Scientist: The target is a bacterial Smr domain-containing protein, possibly just one domain of it. The site combines an extended loop with a helical surface of acidic and hydrophobic residues.

Target: MALIRATMDEPDYDAPIELPIDGVLDLHTFAPRDVKELLPVYFEECLERGITQVRVIHGKGTGALRELVHAQLRKIPQVTHYQLAGESGGGWGATIVELAPR

Starting 64-residue minibinder: SKERKRTLEEMKEEDKRQRRYVKRMIKRIAKGSKVALRFLIQGLPNLSPELRKEAIEELKRRLQ

Predicted structure:
């Protein structure tokens, strides 16, 4: 029994689950028009789990989605700080967000 | 053998967390949130079998 759980914890969600609440939010599976509601909902669920740092993946592209995300982050009370993730590994394609309860 | 001893309390805490999650999403869905609906549908496979069934029944009532 315990061995089976350890195996299930690690390898094998063969279901196509796109959005675990684990502090990494990939926006590529969402329409840009949904971002305004998505961010506050996701952040609330993160805070409920004690997650206070979230990596929001918006891509590099034209920068339009990035700017939309940053505009929403400035409006969300729980956001205490945000910055681009840095240059390595596609960091400009993601924004690191710091959260606190409000 | 420590890995074999995930406790009953850990399993109960995960179930409580999942139930609170479903309850929060249902409340948002009742208010018209399409985002919360997508979260709940995409998260269904991660729910315990009984909670998954409960969530599906509630979604069916609301989506017709």
């Amino acid at each position: 029994m315990a061995l089976i759980r350890a195996t299930m914890d690690e390898p094998d969600y063969d279901a196509p689950i796109e959005l675990p609440i684990d502090g990494v939010l990939d926006l590529h599976t969402f329409a840009p028009r949904d971002v305004k509601e998505l961010l506050p909902v996701y952040f609330e669920e993160c805070l409920e789990r004690g997650i206070t740092q979230v990596r929001v993946i918006h891509g590099k592209g034209t920068g339009a989605l990035r700017e939309l995300v940053h505009a929403q982050l400035r409006k969300i009370p729980q956001v205490t700080h945000y910055q681009l993730a840095g240059e390595s590994g596609g960091g400009w394609g993601a924004t690191i967000v710091e959260l606190a309860p409000r | 053998s420590k890995e074999r001893k995930r406790t009953l309390e850990e399993m109960k805490e995960e179930d409580k967390r999942q139930r609170r999650y479903v309850k929060r999403m249902i409340k948002r869905i009742a208010k018209g949130s399409k985002v919360a609906l997508r979260f709940l549908i995409q998260g269904l496979p991660n729910l315990s079998p009984e909670l998954r069934k409960e969530a599906i029944e509630e979604l069916k009532r609301r989506l017709q």

Colleague: Every structure and every effect on binding here is computed, not measured. Each variant is compared with the baseline, the best design so far.

Scientist: Binder Glu3 has no steady contact, while Arg24 forms salt bridges with target Glu45 and Glu48. What verdict would you give p.Glu3Tyr with p.Arg24Pro?

Colleague: Unfavourable; predicted binding drops sharply, and no reliable pose emerges. Proline cannot make those bridges and probably disrupts the binder's first helix.

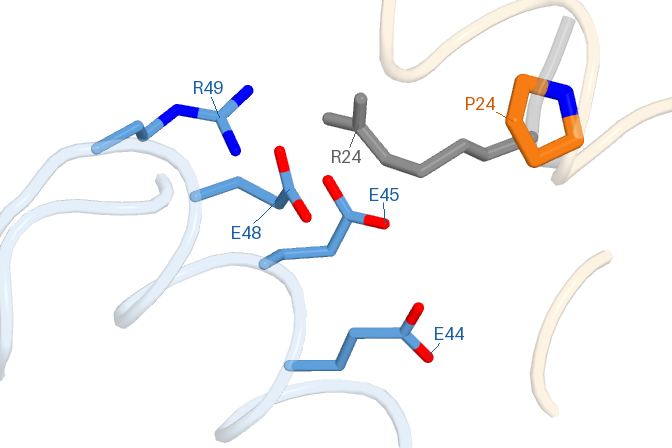
p.Arg24Pro overlaid on the earlier pose, old side chain gray and new orange, with target Glu44, Glu45, Glu48 and Arg49 in blue. The close-ups each come from a single predicted structure, whose polar contacts are dashed; only those that persist from model to model count as bonds in the text.

Scientist: Binder Arg4 has no steady partner, and Phe39, in the second helix, rests against target Leu19, Leu38, Val41 and Tyr42. Is binding better or worse with p.Arg4Val and p.Phe39Lys?

Colleague: Worse, by prediction. The pose is uncertain, but burying a charge in that hydrophobic patch would be costly.

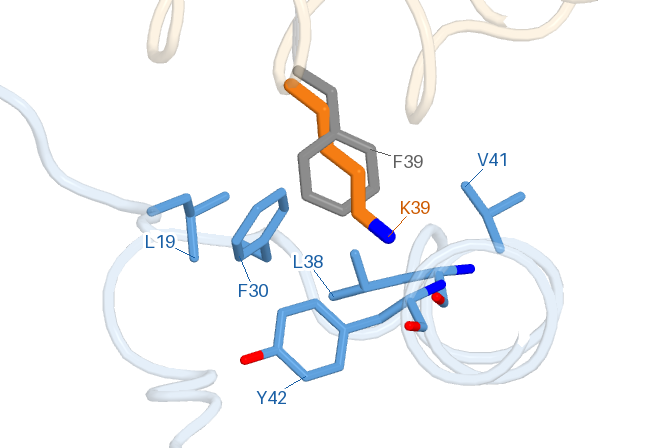
p.Phe39Lys on the earlier pose, with target Leu19, Phe30, Leu38, Val41 and Tyr42.

Scientist: Binder Arg28 lies against target Val41 and pairs with Glu44 and Glu45. How would you describe the impact of p.Arg28Asn with p.Arg4Ile?

Colleague: Negative, by prediction, with no clear placement. Short, neutral asparagine probably cannot replace arginine's reach to both carboxylates.

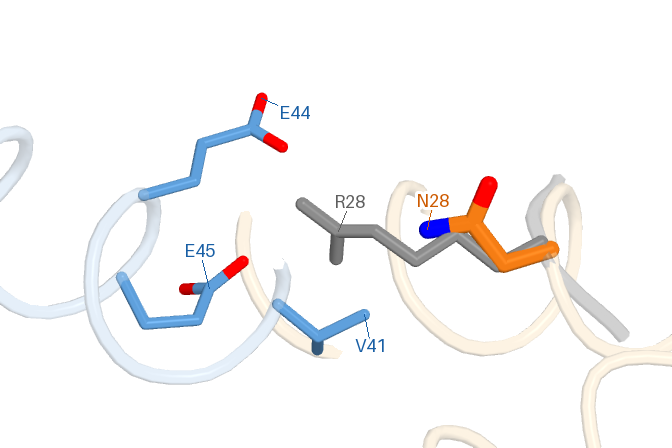
p.Arg28Asn on the earlier pose, with target Val41, Glu44 and Glu45.

Scientist: Binder Met25 touches target Val41 and Glu45. For p.Met25Tyr, again with p.Arg4Ile: tighter, looser or the same?

Colleague: Looser, as modelled, and the pose is unresolved. A rigid ring may not fit where methionine bends, though the shared p.Arg4Ile could contribute to both losses.

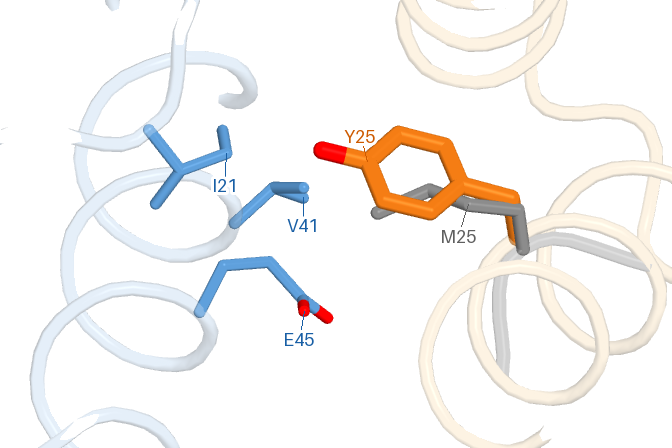
p.Met25Tyr on the earlier pose, with target Ile21, Val41 and Glu45.

Scientist: Binder Phe39 occupies the hydrophobic patch, and Asn46 touches target Ile17. Tag p.Phe39Leu with p.Asn46Tyr: better, worse or tie.

Colleague: Better, by prediction, so both enter the baseline. The binder shifts: Leu39 meets target Phe30 and Leu38, Tyr46 covers target Leu19 and Pro20, and binder Arg38 gains a salt bridge to target Asp34. Leucine keeps the patch nonpolar while tyrosine probably buries more of the loop; either could drive the gain.

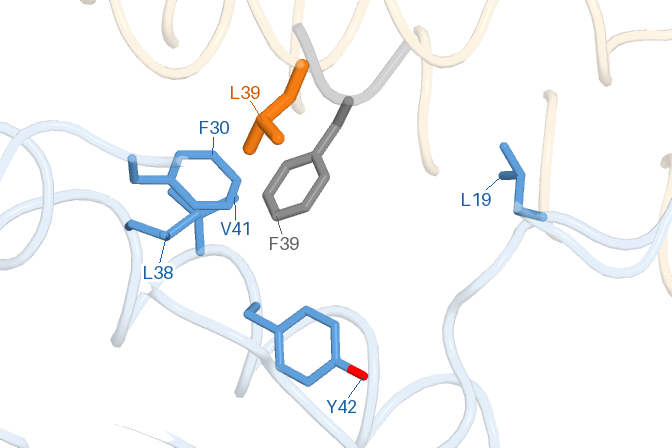
p.Phe39Leu with target Leu19, Phe30, Leu38, Val41 and Tyr42.

Scientist: Binder Tyr21 sits against target Leu19, Ile21 and Glu45, while Gly43 just grazes target Leu19. Your verdict on p.Tyr21Arg with p.Gly43Phe?

Colleague: Unfavourable; predicted binding falls steeply, without a dependable pose. Arginine may suit those nonpolar neighbours poorly, and phenylalanine may need room that glycine does not.

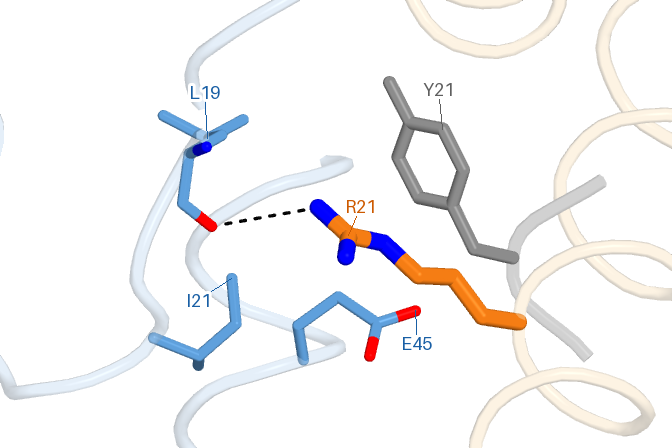
p.Tyr21Arg with target Leu19, Ile21 and Glu45.

Scientist: Binder Val35 nestles among target Asp34, Glu37 and Leu38. Does binding get better or worse with p.Val35Tyr plus p.Tyr21Ile, which replaces that same tyrosine?

Colleague: Much worse, as modelled, with no settled pose. A ring could crowd valine's niche, and isoleucine may not span the surface that Tyr21 covers.

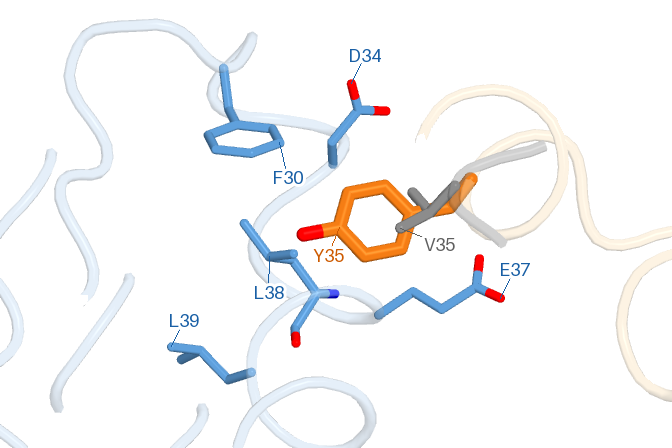
p.Val35Tyr on the earlier pose, with target Phe30, Asp34, Glu37 and Leu38.

Scientist: Binder Asp15 has no steady contact, and Arg38 pairs with target Asp34. What is the impact of p.Asp15Tyr with p.Arg38Gln?

Colleague: Positive, as computed, and both join the baseline. In a shifted pose, Tyr15 meets target Pro16 and Gln38 meets target Phe30. Binder Tyr46 gains a backbone-to-backbone hydrogen bond with target Ile17, and binder Met11 and Pro49 reach target Ala15 and Asp14, respectively. Aromatic rings sit well on proline, and the broader loop contact may outweigh the lost salt bridge.

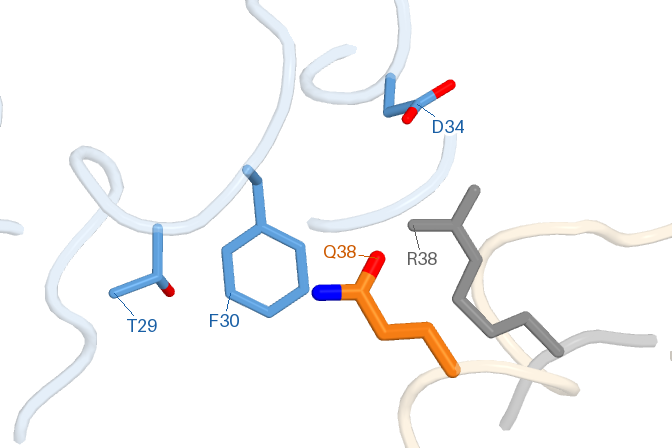
p.Arg38Gln with target Thr29, Phe30 and Asp34.

Scientist: Binder Tyr21 still covers target Leu19, Ile21 and Glu45, and Gln42 brushes target Phe30. Tighter, looser or the same with p.Tyr21Thr and p.Gln42Met?

Colleague: Looser, by prediction. Thr21 hydrogen-bonds to target Glu45 but misses Ile21, while Met42 rests on target Phe30. The binder moves, and its Tyr46 and Met11 lose target Ile17 and Ala15. The new contacts apparently do not repay those losses.

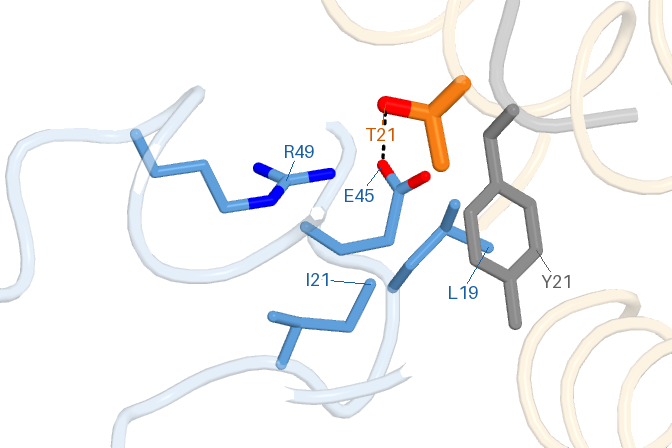
p.Tyr21Thr with target Leu19, Ile21, Glu45 and Arg49.

Scientist: Binder Met11 touches target Ala15; Glu14 lies along target Pro16 and Glu18 and pairs with Arg49. Better, worse or tie for p.Met11Trp with p.Glu14Tyr?

Colleague: Worse, as modelled. Trp11 spreads over target Asp14 to Pro16, and Tyr14 hydrogen-bonds to the backbone of target Ile17. But the salt bridge goes, and binder Gln18 and Tyr46 lose their bonds to that backbone. The rings may displace more useful interactions than they add.

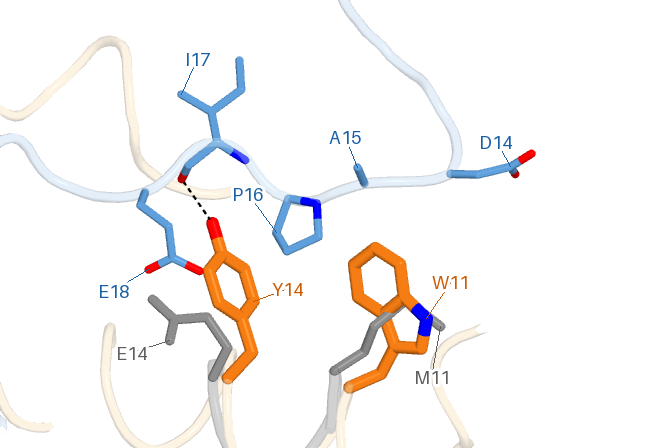
p.Glu14Tyr and p.Met11Trp with target Asp14 through Glu18, the old binder overlaid on the new pose.

Scientist: Binder Arg17 sits near target Arg49, and binder Glu50 has no steady partner. What verdict for p.Arg17Gln with p.Glu50Ser?

Colleague: Favourable; predicted binding rises, and the baseline takes both. Gln17 rests against target Arg49, Ser50 hydrogen-bonds to target Asp14, and binder Ser48 now touches target Asp14 and Pro16. Each mutation plausibly relieves repulsion, one between positive charges and one between negative, but their shares cannot be separated.

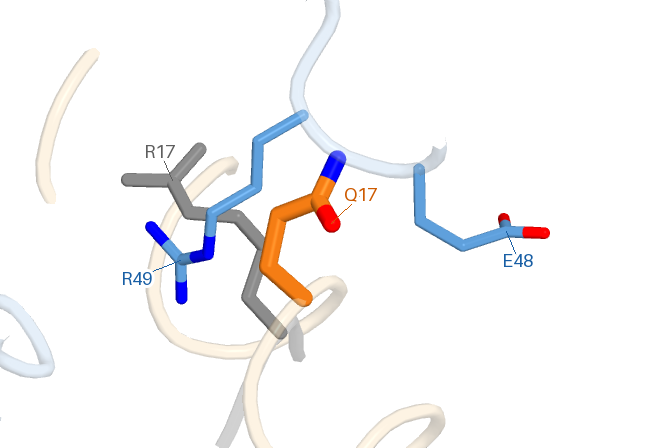
p.Arg17Gln with target Glu48 and Arg49.

Scientist: Binder Met25 now leans on target Glu45, and Gln38 on target Phe30. Is binding worse or better with p.Met25Gln and p.Gln38Leu?

Colleague: Far worse, as computed, with no trustworthy pose. Methionine's nonpolar surface may matter, but leucine looks reasonable beside phenylalanine, so the contacts explain little.

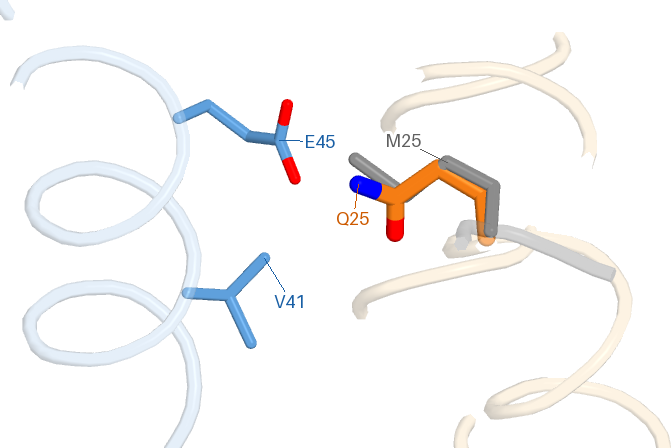
p.Met25Gln on the earlier pose, with target Val41 and Glu45.

Scientist: Binder Arg28 still bridges target Glu44 and Glu45, and Gly43 skims target Leu19. How would you describe p.Arg28Trp with p.Gly43Asp?

Colleague: Strongly negative, by prediction, and the placement is uncertain. Tryptophan forfeits the charge pairing, while aspartate probably puts a charge against leucine.

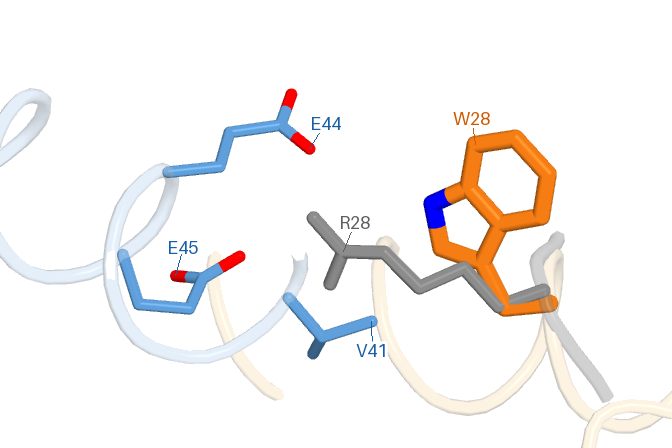
p.Arg28Trp on the earlier pose, with target Val41, Glu44 and Glu45.

Scientist: Binder Glu14 pairs with target Arg49 and bonds to the backbone of target Leu19; Arg28 holds those same glutamates. Tighter, looser or the same with p.Glu14His and p.Arg28Lys?

Colleague: Much looser, as computed. His14 touches target Ile17 instead, and Lys28 keeps target Val41 and Glu44 but drops Glu45. The binder gains contact with target Tyr13, yet its Tyr46 loses the backbone bond. The missing salt bridges are a likely cause.

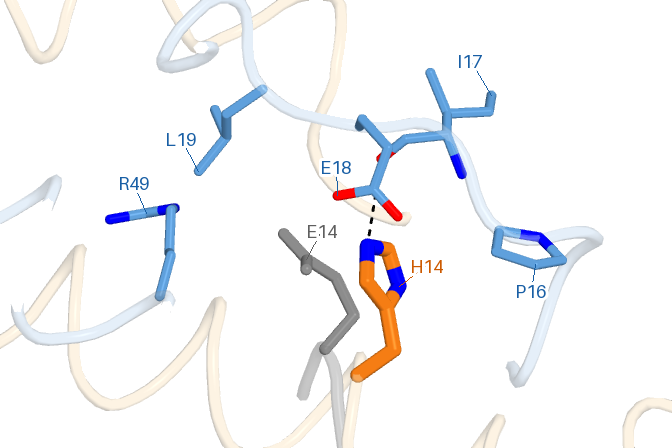
p.Glu14His with target Pro16 through Leu19 and Arg49.

Scientist: Binder Arg24 pairs with target Glu45 and Glu48, and Pro49 touches target Asp14. Tag p.Arg24Asn with p.Pro49Tyr: better, worse or tie.

Colleague: Far worse, by prediction. Asn24 only hydrogen-bonds to target Glu45, and Tyr49 makes a backbone hydrogen bond with target Asp12. The binder shifts, gaining bonds to target Thr29 while its Tyr46 leaves target Ile17. Neutral hydrogen bonds probably substitute poorly for the salt bridges.

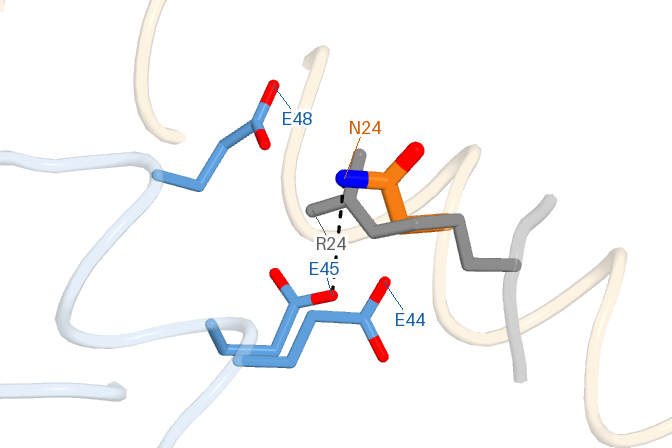
p.Arg24Asn with target Glu44, Glu45 and Glu48.

Scientist: Binder Ser33 hydrogen-bonds to target Glu37, and Tyr46 covers target Ile17, Leu19 and Pro20. Your verdict on p.Ser33Met with p.Tyr46Val?

Colleague: Unfavourable; expected binding plunges, leaving no reliable pose. Methionine lacks serine's hydroxyl, and valine is probably too small to cover the loop.

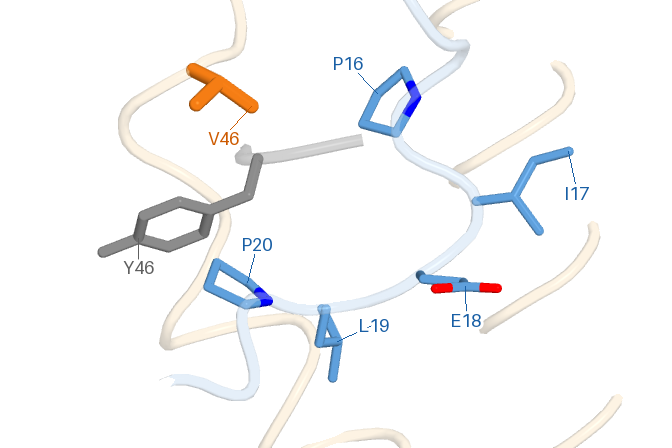
p.Tyr46Val with target Pro16 through Pro20.

Scientist: Binder Arg24 still pairs with target Glu45 and Glu48, and Tyr46 lies on the target's loop. How does the variant with p.Arg24Gln and p.Tyr46Leu fare?

Colleague: Much worse, by prediction, again with an uncertain pose. Glutamine lacks the charge and leucine the flat ring; either loss could be responsible.

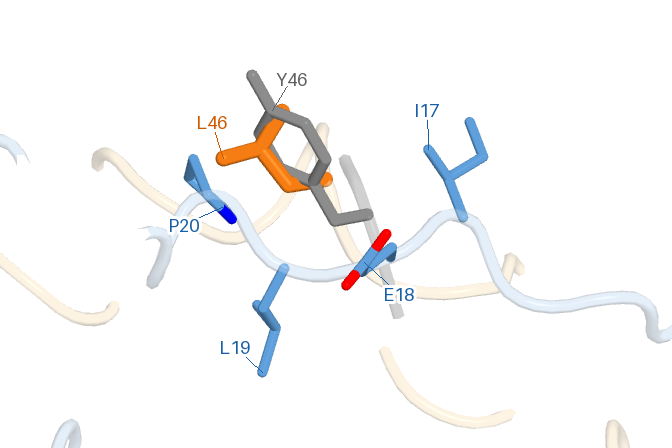
p.Tyr46Leu on the earlier pose, with target Ile17 through Pro20.

Scientist: Which design comes out best overall?

Colleague: The one carrying p.Asp15Tyr, p.Arg17Gln, p.Arg38Gln, p.Phe39Leu, p.Asn46Tyr and p.Glu50Ser. Its predicted binding is far better than the starting design's, and its interface is modelled with confidence.

Final sequence: SKERKRTLEEMKEEYKQQRRYVKRMIKRIAKGSKVALQLLIQGLPYLSPSLRKEAIEELKRRLQ

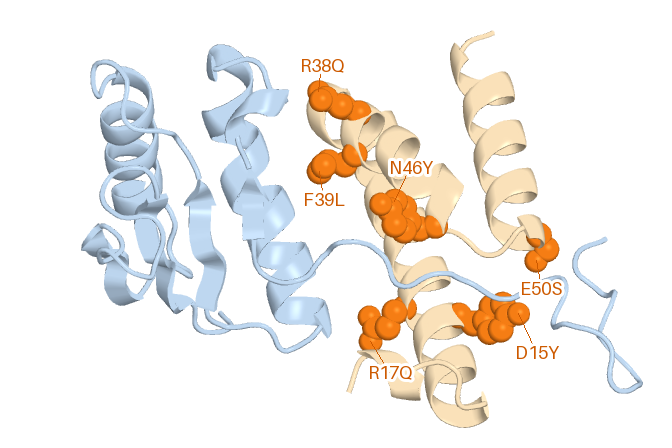
The final complex, target pale blue and binder pale orange, with side chains that differ from the start as orange spheres.

Scientist: So what does this target want from a binder?

Colleague: The mutations come in pairs, so individual roles are inferences. On the binder's first helix, the predictions favour Arg24 and Arg28 facing target Glu44, Glu45 and Glu48, with acidic Glu14 and neutral Gln17 beside target Arg49. For packing, they favour the binder's aromatic Tyr21, flexible Met25, compact Val35 and nonpolar Leu39, with Gln38 beside target Phe30. Along the target's loop, they favour rings at binder positions 15 and 46, hydrogen bonds to the backbone of target Ile17, and a small polar residue at binder position 50 for target Asp14.

They disfavour replacing either arginine, proline within the first helix, charges against the hydrophobic patch, extra bulk at binder positions 35 and 43, and new contacts that cost the hydrogen bonds to the target's loop.